# A nanobody against 50S ribosomal protein L7ae

Target, L7ae from Bacillaceae: MTQKQLNLLGLMQRAGRLTTGEELVVKSVQSGKAAAVVLAEDAGDAVKKKVTDKCRYYNVPVVQAGSREDLGAAVGKEMRVTLAILDEGFAKAFLKLSEGQESS

Starting nanobody (numbered sequentially, like the target): QVQLQESGGGLVQAGSSLRLACAATGSTSNIYSMGWYRQAPGKQRGMVAIIKPFGITEYADSVKGRFTISRDNAKNTVYLQMNSLKPEDTATYYCHADTREDGIINGRRSDYWGQGTQVTVSS

The predicted pose of the binder on its target:
Amino acid sequence: MTQKQLNLLGLMQRAGRLTTGEELVVKSVQSGKAAAVVLAEDAGDAVKKKVTDKCRYYNVPVVQAGSREDLGAAVGKEMRVTLAILDEGFAKAFLKLSEGQESS
Amino acid sequence: QVQLQESGGGLVQAGSSLRLACAATGSTSNIYSMGWYRQAPGKQRGMVAIIKPFGITEYADSVKGRFTISRDNAKNTVYLQMNSLKPEDTATYYCHADTREDGIINGRRSDYWGQGTQVTVSS
């Protein structure tokens, strides 16, 4: 995860525009409150599949970035596998910082 | 896999309008962006217009103010409205889709192209 991405997550947290917890993130996707989802790079295959399937179904963008420790720290927790961004403006900014990476 | 089918090309007079459509089928839930590129004889294929999530659009400078890209998500179809056409807009127009592995926007990218549709603008 880049320093710009970390800084932006910190701003989102201070603005109260993040939610975390696999169940709450999926609920926010299903309800239309999540504008984008961040998934840890070290997320397990089962969680990765569940979150990405829901996001594709509901047309919510997913960025895979950071460790579970990075995401946890962003929301004042030890480890978190996923976050939902609850604001479209923040989501656009985070996607802009994250797009254009090719796999490998 | 994604398949792209273009329609709407043709021969028109300068100053006319034309609307291209591109329908996507297959694994369309992995599409990150769609757009239009064009290639005239002896030139490289160049970006014309791209549409991304949240309705974010990008245009080549040569078409700004004349062309508008739009998307119908229910039909997985993008449109290119081309107004005030000029002879220099004459080209083969290709639909393009950018997919991302697992629907993750920074995942592995794959590019898909349509067969192309000819647009010819006479003076």

Nothing was measured; all structures and effects on binding were predicted by a model.

## 1. N106I

Introducing N106I into the binder sharply lowered its predicted affinity relative to the starting template. In CDR3, N106 had hydrogen-bonded to the backbone of target Q64. Isoleucine's side chain cannot make that bond, which may explain why the mutant could not be placed reliably.

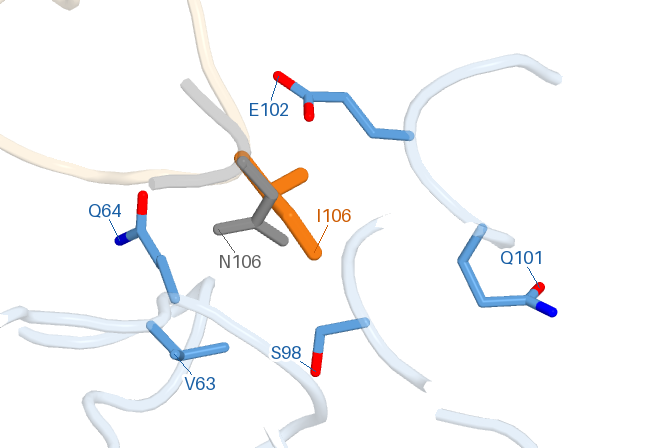
N106I near target V63, Q64, S98, Q101 and E102, with the old side chain gray, the new one orange and target residues blue. In every panel, a dashed line is a polar contact in that particular model; the text follows the consensus of the predictions, so the two can differ.

## 2. P53M and D102P

The P53M/D102P mutant was predicted to associate far less readily than the template. P53, in CDR2, had grazed target P61 and L95, while D102, in CDR3, had formed a salt bridge with target K48. No dependable complex emerged, and the swaps' effects could not be separated.

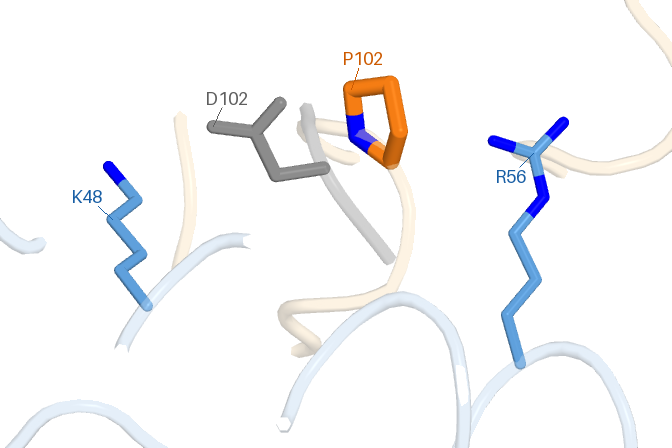
D102P with target K48 and R56.

## 3. G103A and R109L

For G103A with R109L, the computed verdict was a large loss. Both CDR3 residues had made only faint contact, G103 with target R56 and V62, and R109 with target E102. The mutant's placement was uncertain, and such marginal contacts did not explain the loss.

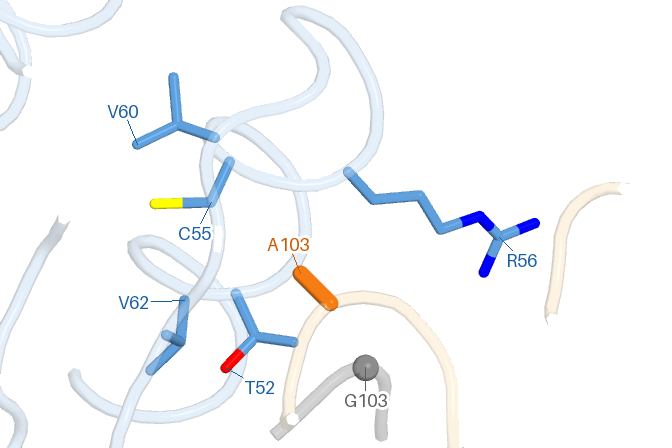
G103A among target T52, C55, R56, V60 and V62.

## 4. F54K

Given F54K, the binder was expected to bind worse. The CDR2 phenylalanine had rested against target A35, P61, E88, A91, K92 and L95. Lysine gained a salt bridge to E88 and a hydrogen bond to the A35 backbone, but lost A91 and L95. Nonpolar contact apparently mattered more in this pocket than added polar bonds.

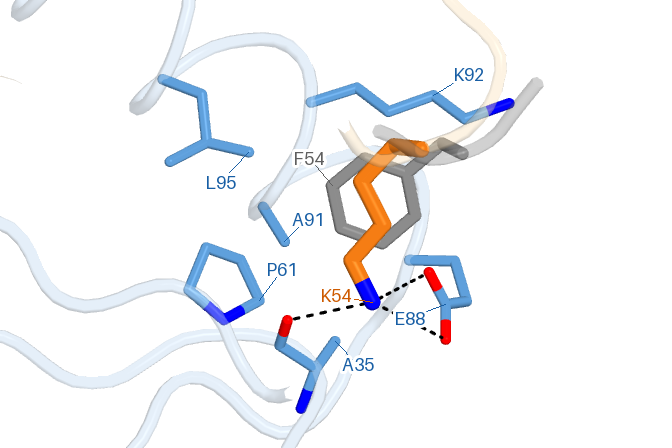
F54K among target A35, P61, E88, A91, K92 and L95.

## 5. D102L

Per the model, D102L probably left recognition intact, and the template was retained. Leucine gave up the salt bridge and only brushed target K48, T52 and R56. The charge pair therefore seemed dispensable.

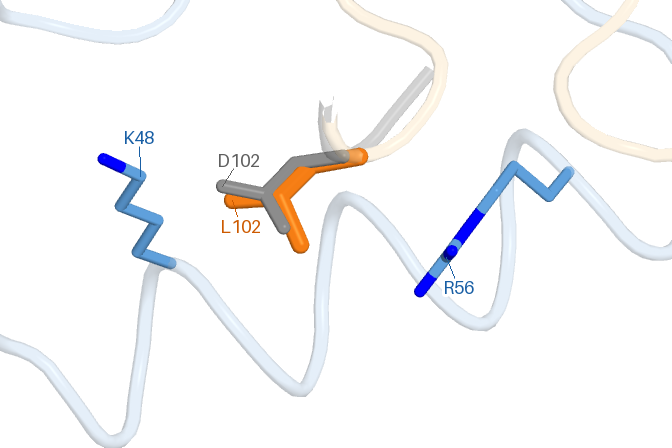
D102L with target K48 and R56.

## 6. S29E and R108L

The predicted effect of S29E with R108L was detrimental. In CDR1, glutamate lay against target R56 as serine had, without forming a salt bridge. In CDR3, leucine lost arginine's faint contact with target S103. Neither swap could be blamed individually.

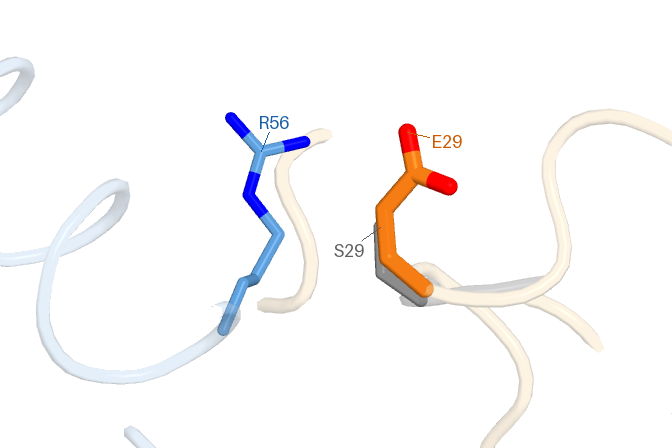
S29E beside target R56.

## 7. P53R

Introducing P53R lowered the predicted affinity. Arginine hydrogen-bonded to target N59, but the neighboring binder residue F54 also moved against N59 and lost target E88, A91 and K92. One new bond seemingly could not pay for drawing F54 away from that helix.

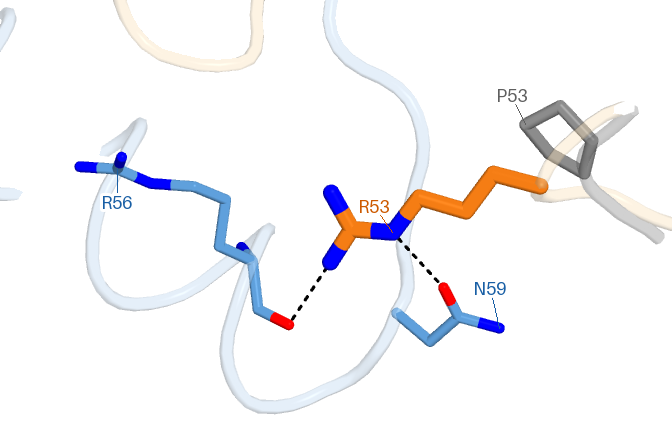
P53R with target R56 and N59, the old binder superimposed on the new pose.

## 8. S29E and R108W

The S29E/R108W mutant was modelled as associating less readily than the template. Binder E29 again leaned on target R56, and tryptophan found no lasting partner. New contacts of binder I105 with target P61, and binder N106 with target Q101, did not compensate. Mutants 6 and 8 both added glutamate and removed R108, so either change could have been responsible.

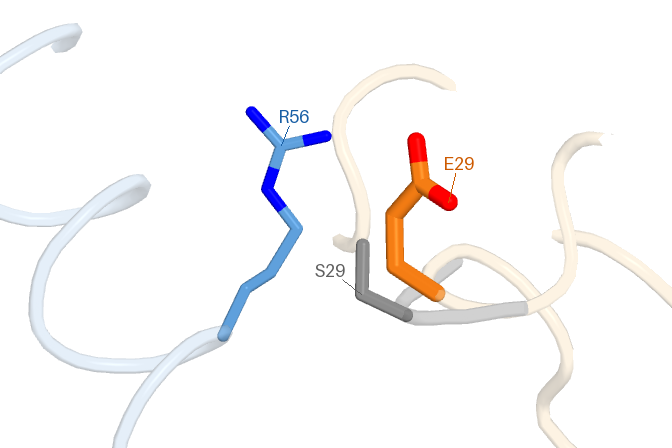
S29E next to target R56.

## 9. D102P

For D102P alone, the computed verdict was a large loss. The salt bridge to target K48 gave way to an unreliable complex. Since leucine had been tolerated here, proline's constrained backbone was a likelier cause than the missing charge. This swap could also have sufficed to spoil mutant 2.

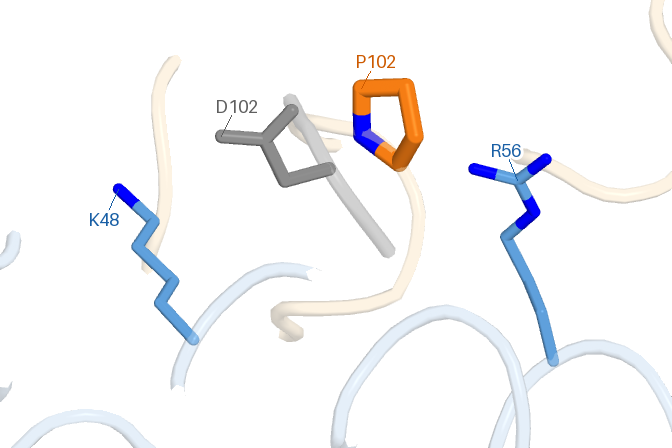
D102P beside target K48 and R56.

## 10. G103T and R109K

With G103T and R109K, the binder was expected to bind far worse. Threonine pressed against target R56, which lost its hydrogen bond to binder N30, while lysine preserved the faint contact with target E102. Together with mutant 3, this suggested little room for a side chain at 103, although R109 changed both times too.

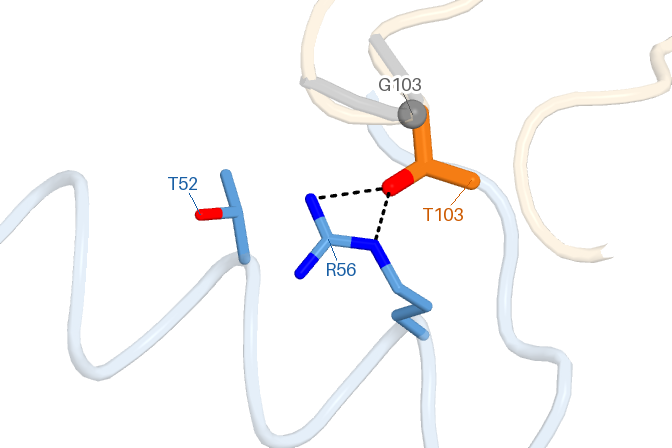
G103T with target T52 and R56.

## 11. I56L

According to the model, I56L probably made little difference to recognition, and it was not kept. This CDR2 residue had skimmed target K92, and leucine skimmed both K92 and K96. So peripheral a position apparently accepted either shape.

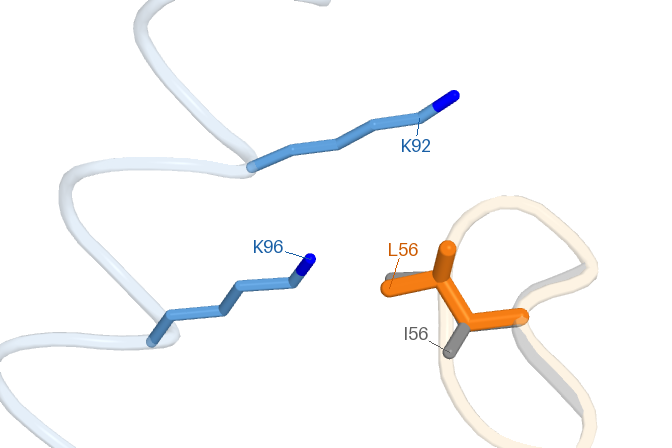
I56L with target K92 and K96.

## 12. F54L

The predicted effect of F54L was favorable, and this mutant became the template. Leucine kept target E88, A91, K92 and L95 while relinquishing A35 and P61. Binder P53 now settled against target P61, and binder I56 against target K96. Unlike lysine, leucine preserved the nonpolar core of the contact, and its smaller size may have let its neighbors approach.

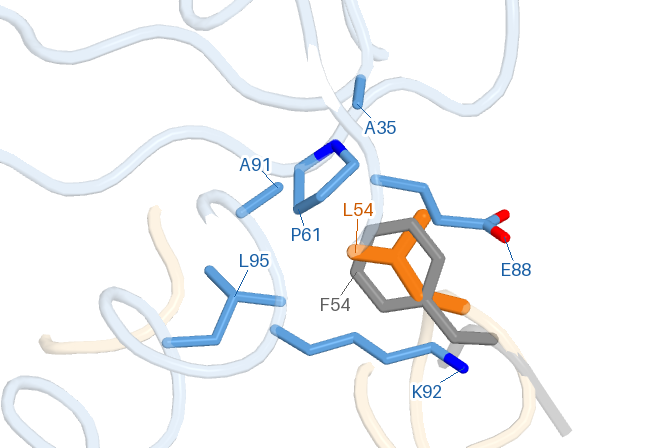
F54L among target A35, P61, E88, A91, K92 and L95.

## 13. I105N

Introducing I105N greatly lowered the predicted affinity. In CDR3, isoleucine had paired its backbone with that of target V62 and nestled among target P61, V62, V63, L95 and S98. Asparagine retained only the V63 contact and bonded instead to the backbones of Q64 and S98. Other contacts shifted, with binder D102 trading target K48 for R56. A polar amide was probably a poor match for this hydrophobic patch between strand and helix.

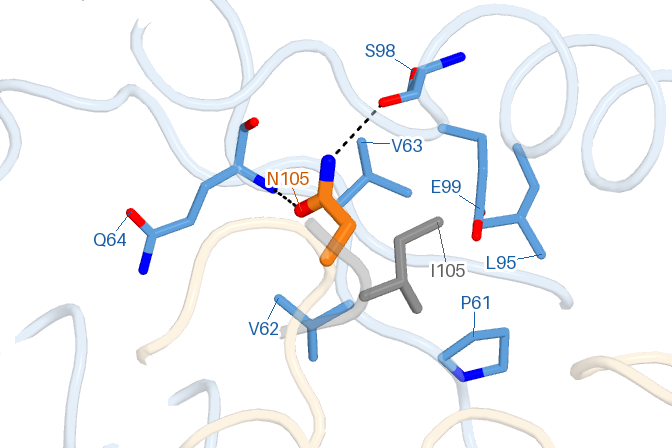
I105N among target P61, V62, V63, Q64, L95, S98 and E99.

## 14. I105V

The I105V mutant was predicted to associate more readily than the template, and replaced it. Valine kept the backbone bond to target V62 and the contacts with P61, V62, V63 and L95, exchanging S98 for E99. Binder I104 lost touch with target V62. The patch seemed to suit a branched hydrophobic residue one carbon smaller.

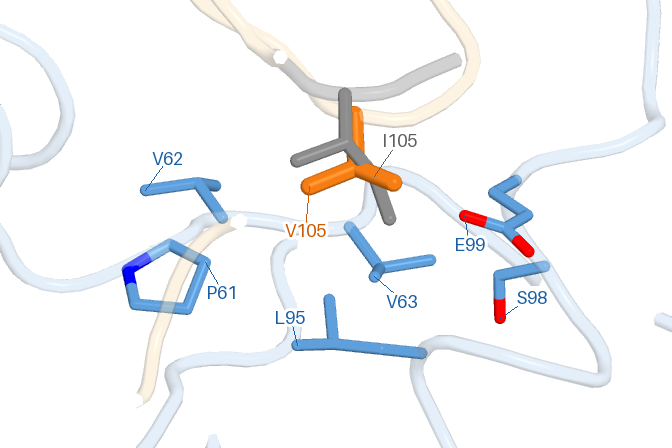
I105V among target P61, V62, V63, L95, S98 and E99.

## 15. S29D

For S29D, the computed verdict was neutral, so the template stood. Aspartate, like serine in this template, made only glancing contact with target R56. An opposite charge nearby did not produce a salt bridge.

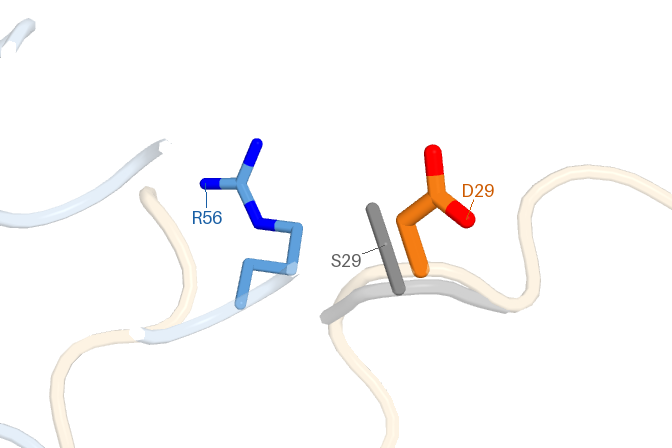
S29D beside target R56.

## 16. N30T and N106T

Given N30T and N106T, the binder was expected to bind better, and both entered the template. In CDR1, T30 gave up the hydrogen bond to target R56, which bonded to the backbone of binder D102 instead. Binder T106 kept the bond to the target Q64 backbone and the Q101 contact, added S98, and made backbone hydrogen bonds with target S103. Binder I104 and V105 shed some contacts.

Threonine is branched like the isoleucine of mutant 1, but its hydroxyl can hydrogen-bond, which plausibly suited this site. Neither swap was tested alone, however, so the credit belonged to the pair.

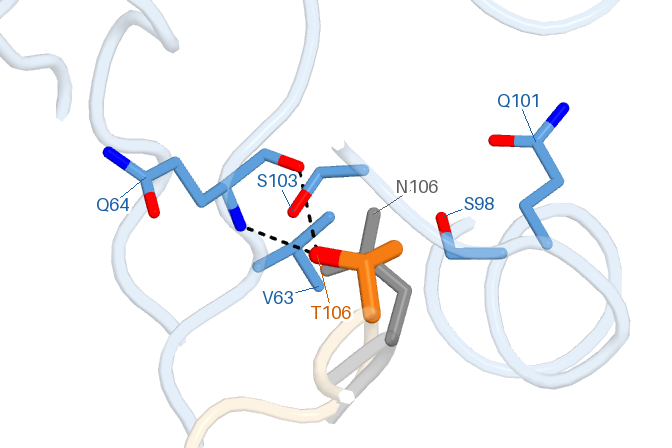
N106T among target V63, Q64, S98, Q101 and S103.

## 17. V105I

Per the model, the reversion V105I probably impaired recognition. Isoleucine held the backbone bond to target V62 and reached P61, but lost L95, while binder I104 regained target V63. Valine was thus preferred in two backgrounds, perhaps for its fit, though the contacts gave no clear reason.

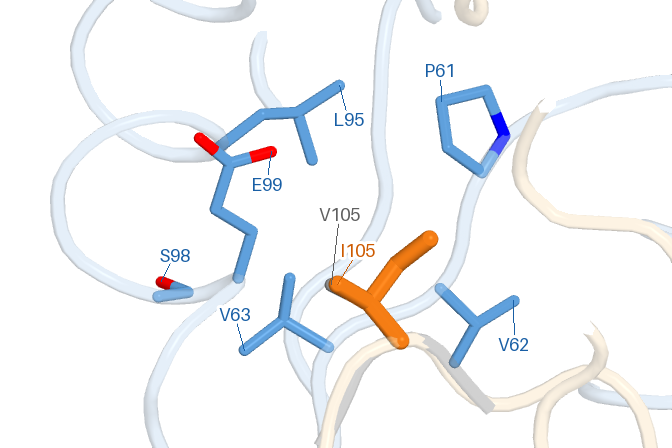
V105I among target P61, V62, V63, L95, S98 and E99.

## 18. S29L and R100S

The predicted effect of S29L with R100S was strongly detrimental. S29 had lain against target R56, and R100, in CDR3, had hydrogen-bonded to the backbone of target E99. The mutant had no trustworthy placement. Serine may have been too short to replace arginine's bond, but the leucine could not be ruled out.

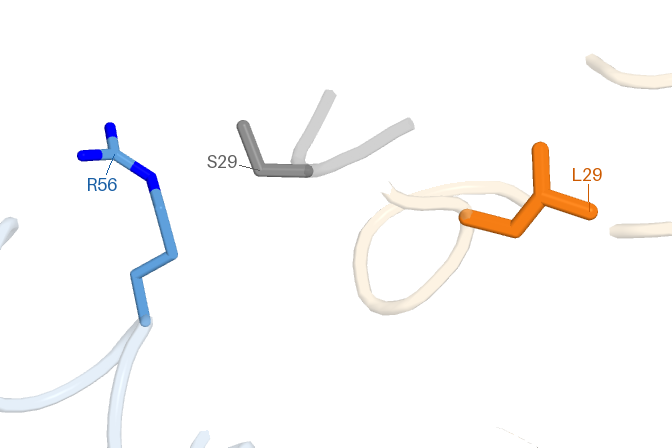
S29L with target R56, the mutant superimposed on the earlier design's pose.

## 19. S29R

Introducing S29R kept the predicted affinity about level, and the template stayed. Arginine made only slight contact with target R56. Elsewhere, binder P53 met target L95, and binder E58 came near the like-charged target E99. With aspartate also neutral, charge at position 29 appeared to matter little.

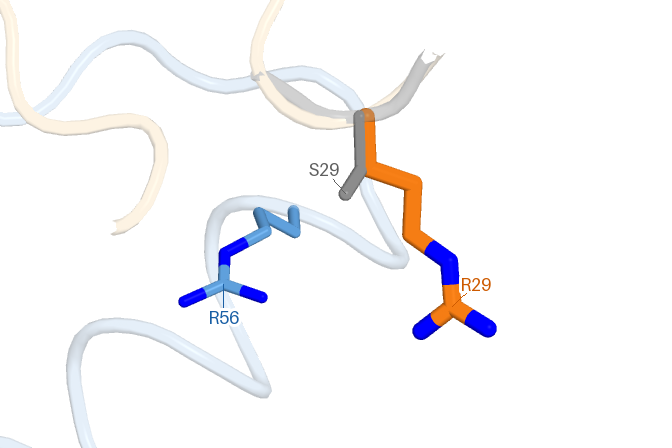
S29R beside target R56.

## What this target wants from a binder

The best design was mutant 16, carrying N30T, F54L, I105V and N106T. It was predicted to bind far better than the start, with a confidently modelled interface.

Final sequence: QVQLQESGGGLVQAGSSLRLACAATGSTSTIYSMGWYRQAPGKQRGMVAIIKPLGITEYADSVKGRFTISRDNAKNTVYLQMNSLKPEDTATYYCHADTREDGIVTGRRSDYWGQGTQVTVSS

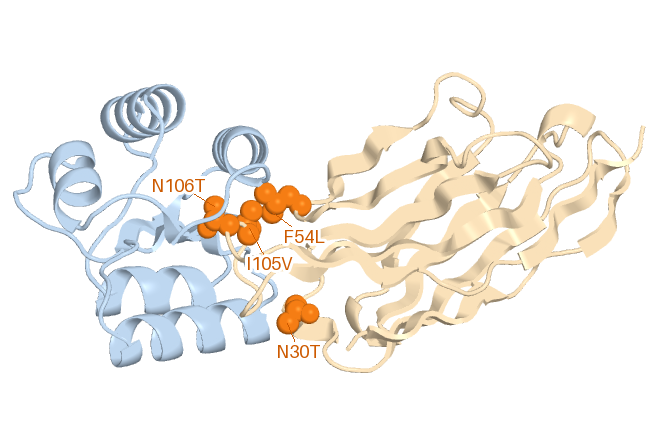
The final complex, with the target pale blue, the binder pale orange and side chains differing from the start as orange spheres.

The predictions favored two compact hydrophobic anchors on the binder. Leucine at 54 filled the pocket formed by target A35, E88, A91, K92 and L95, with binder P53 against target P61. Valine at 105 covered target V62, V63, L95 and E99 and paired with the V62 backbone.

Around these anchors, the favored design used polar groups. A small hydrogen-bonding residue at 106, threonine in the company of T30, engaged target Q64 and S103. Binder Y32, K52 and R100 converged on target E99, although none was tested alone. Binder positions 29 and 56 tolerated the single swaps tried, and 102 could spare its charge.

The predictions argued against lysine at 54, asparagine at 105, isoleucine at 106, arginine at 53 and proline at 102. On the weaker evidence of paired swaps, they also favored retaining binder R100, G103, R108 and R109. New polar bonds did not compensate when they came at the expense of either hydrophobic anchor.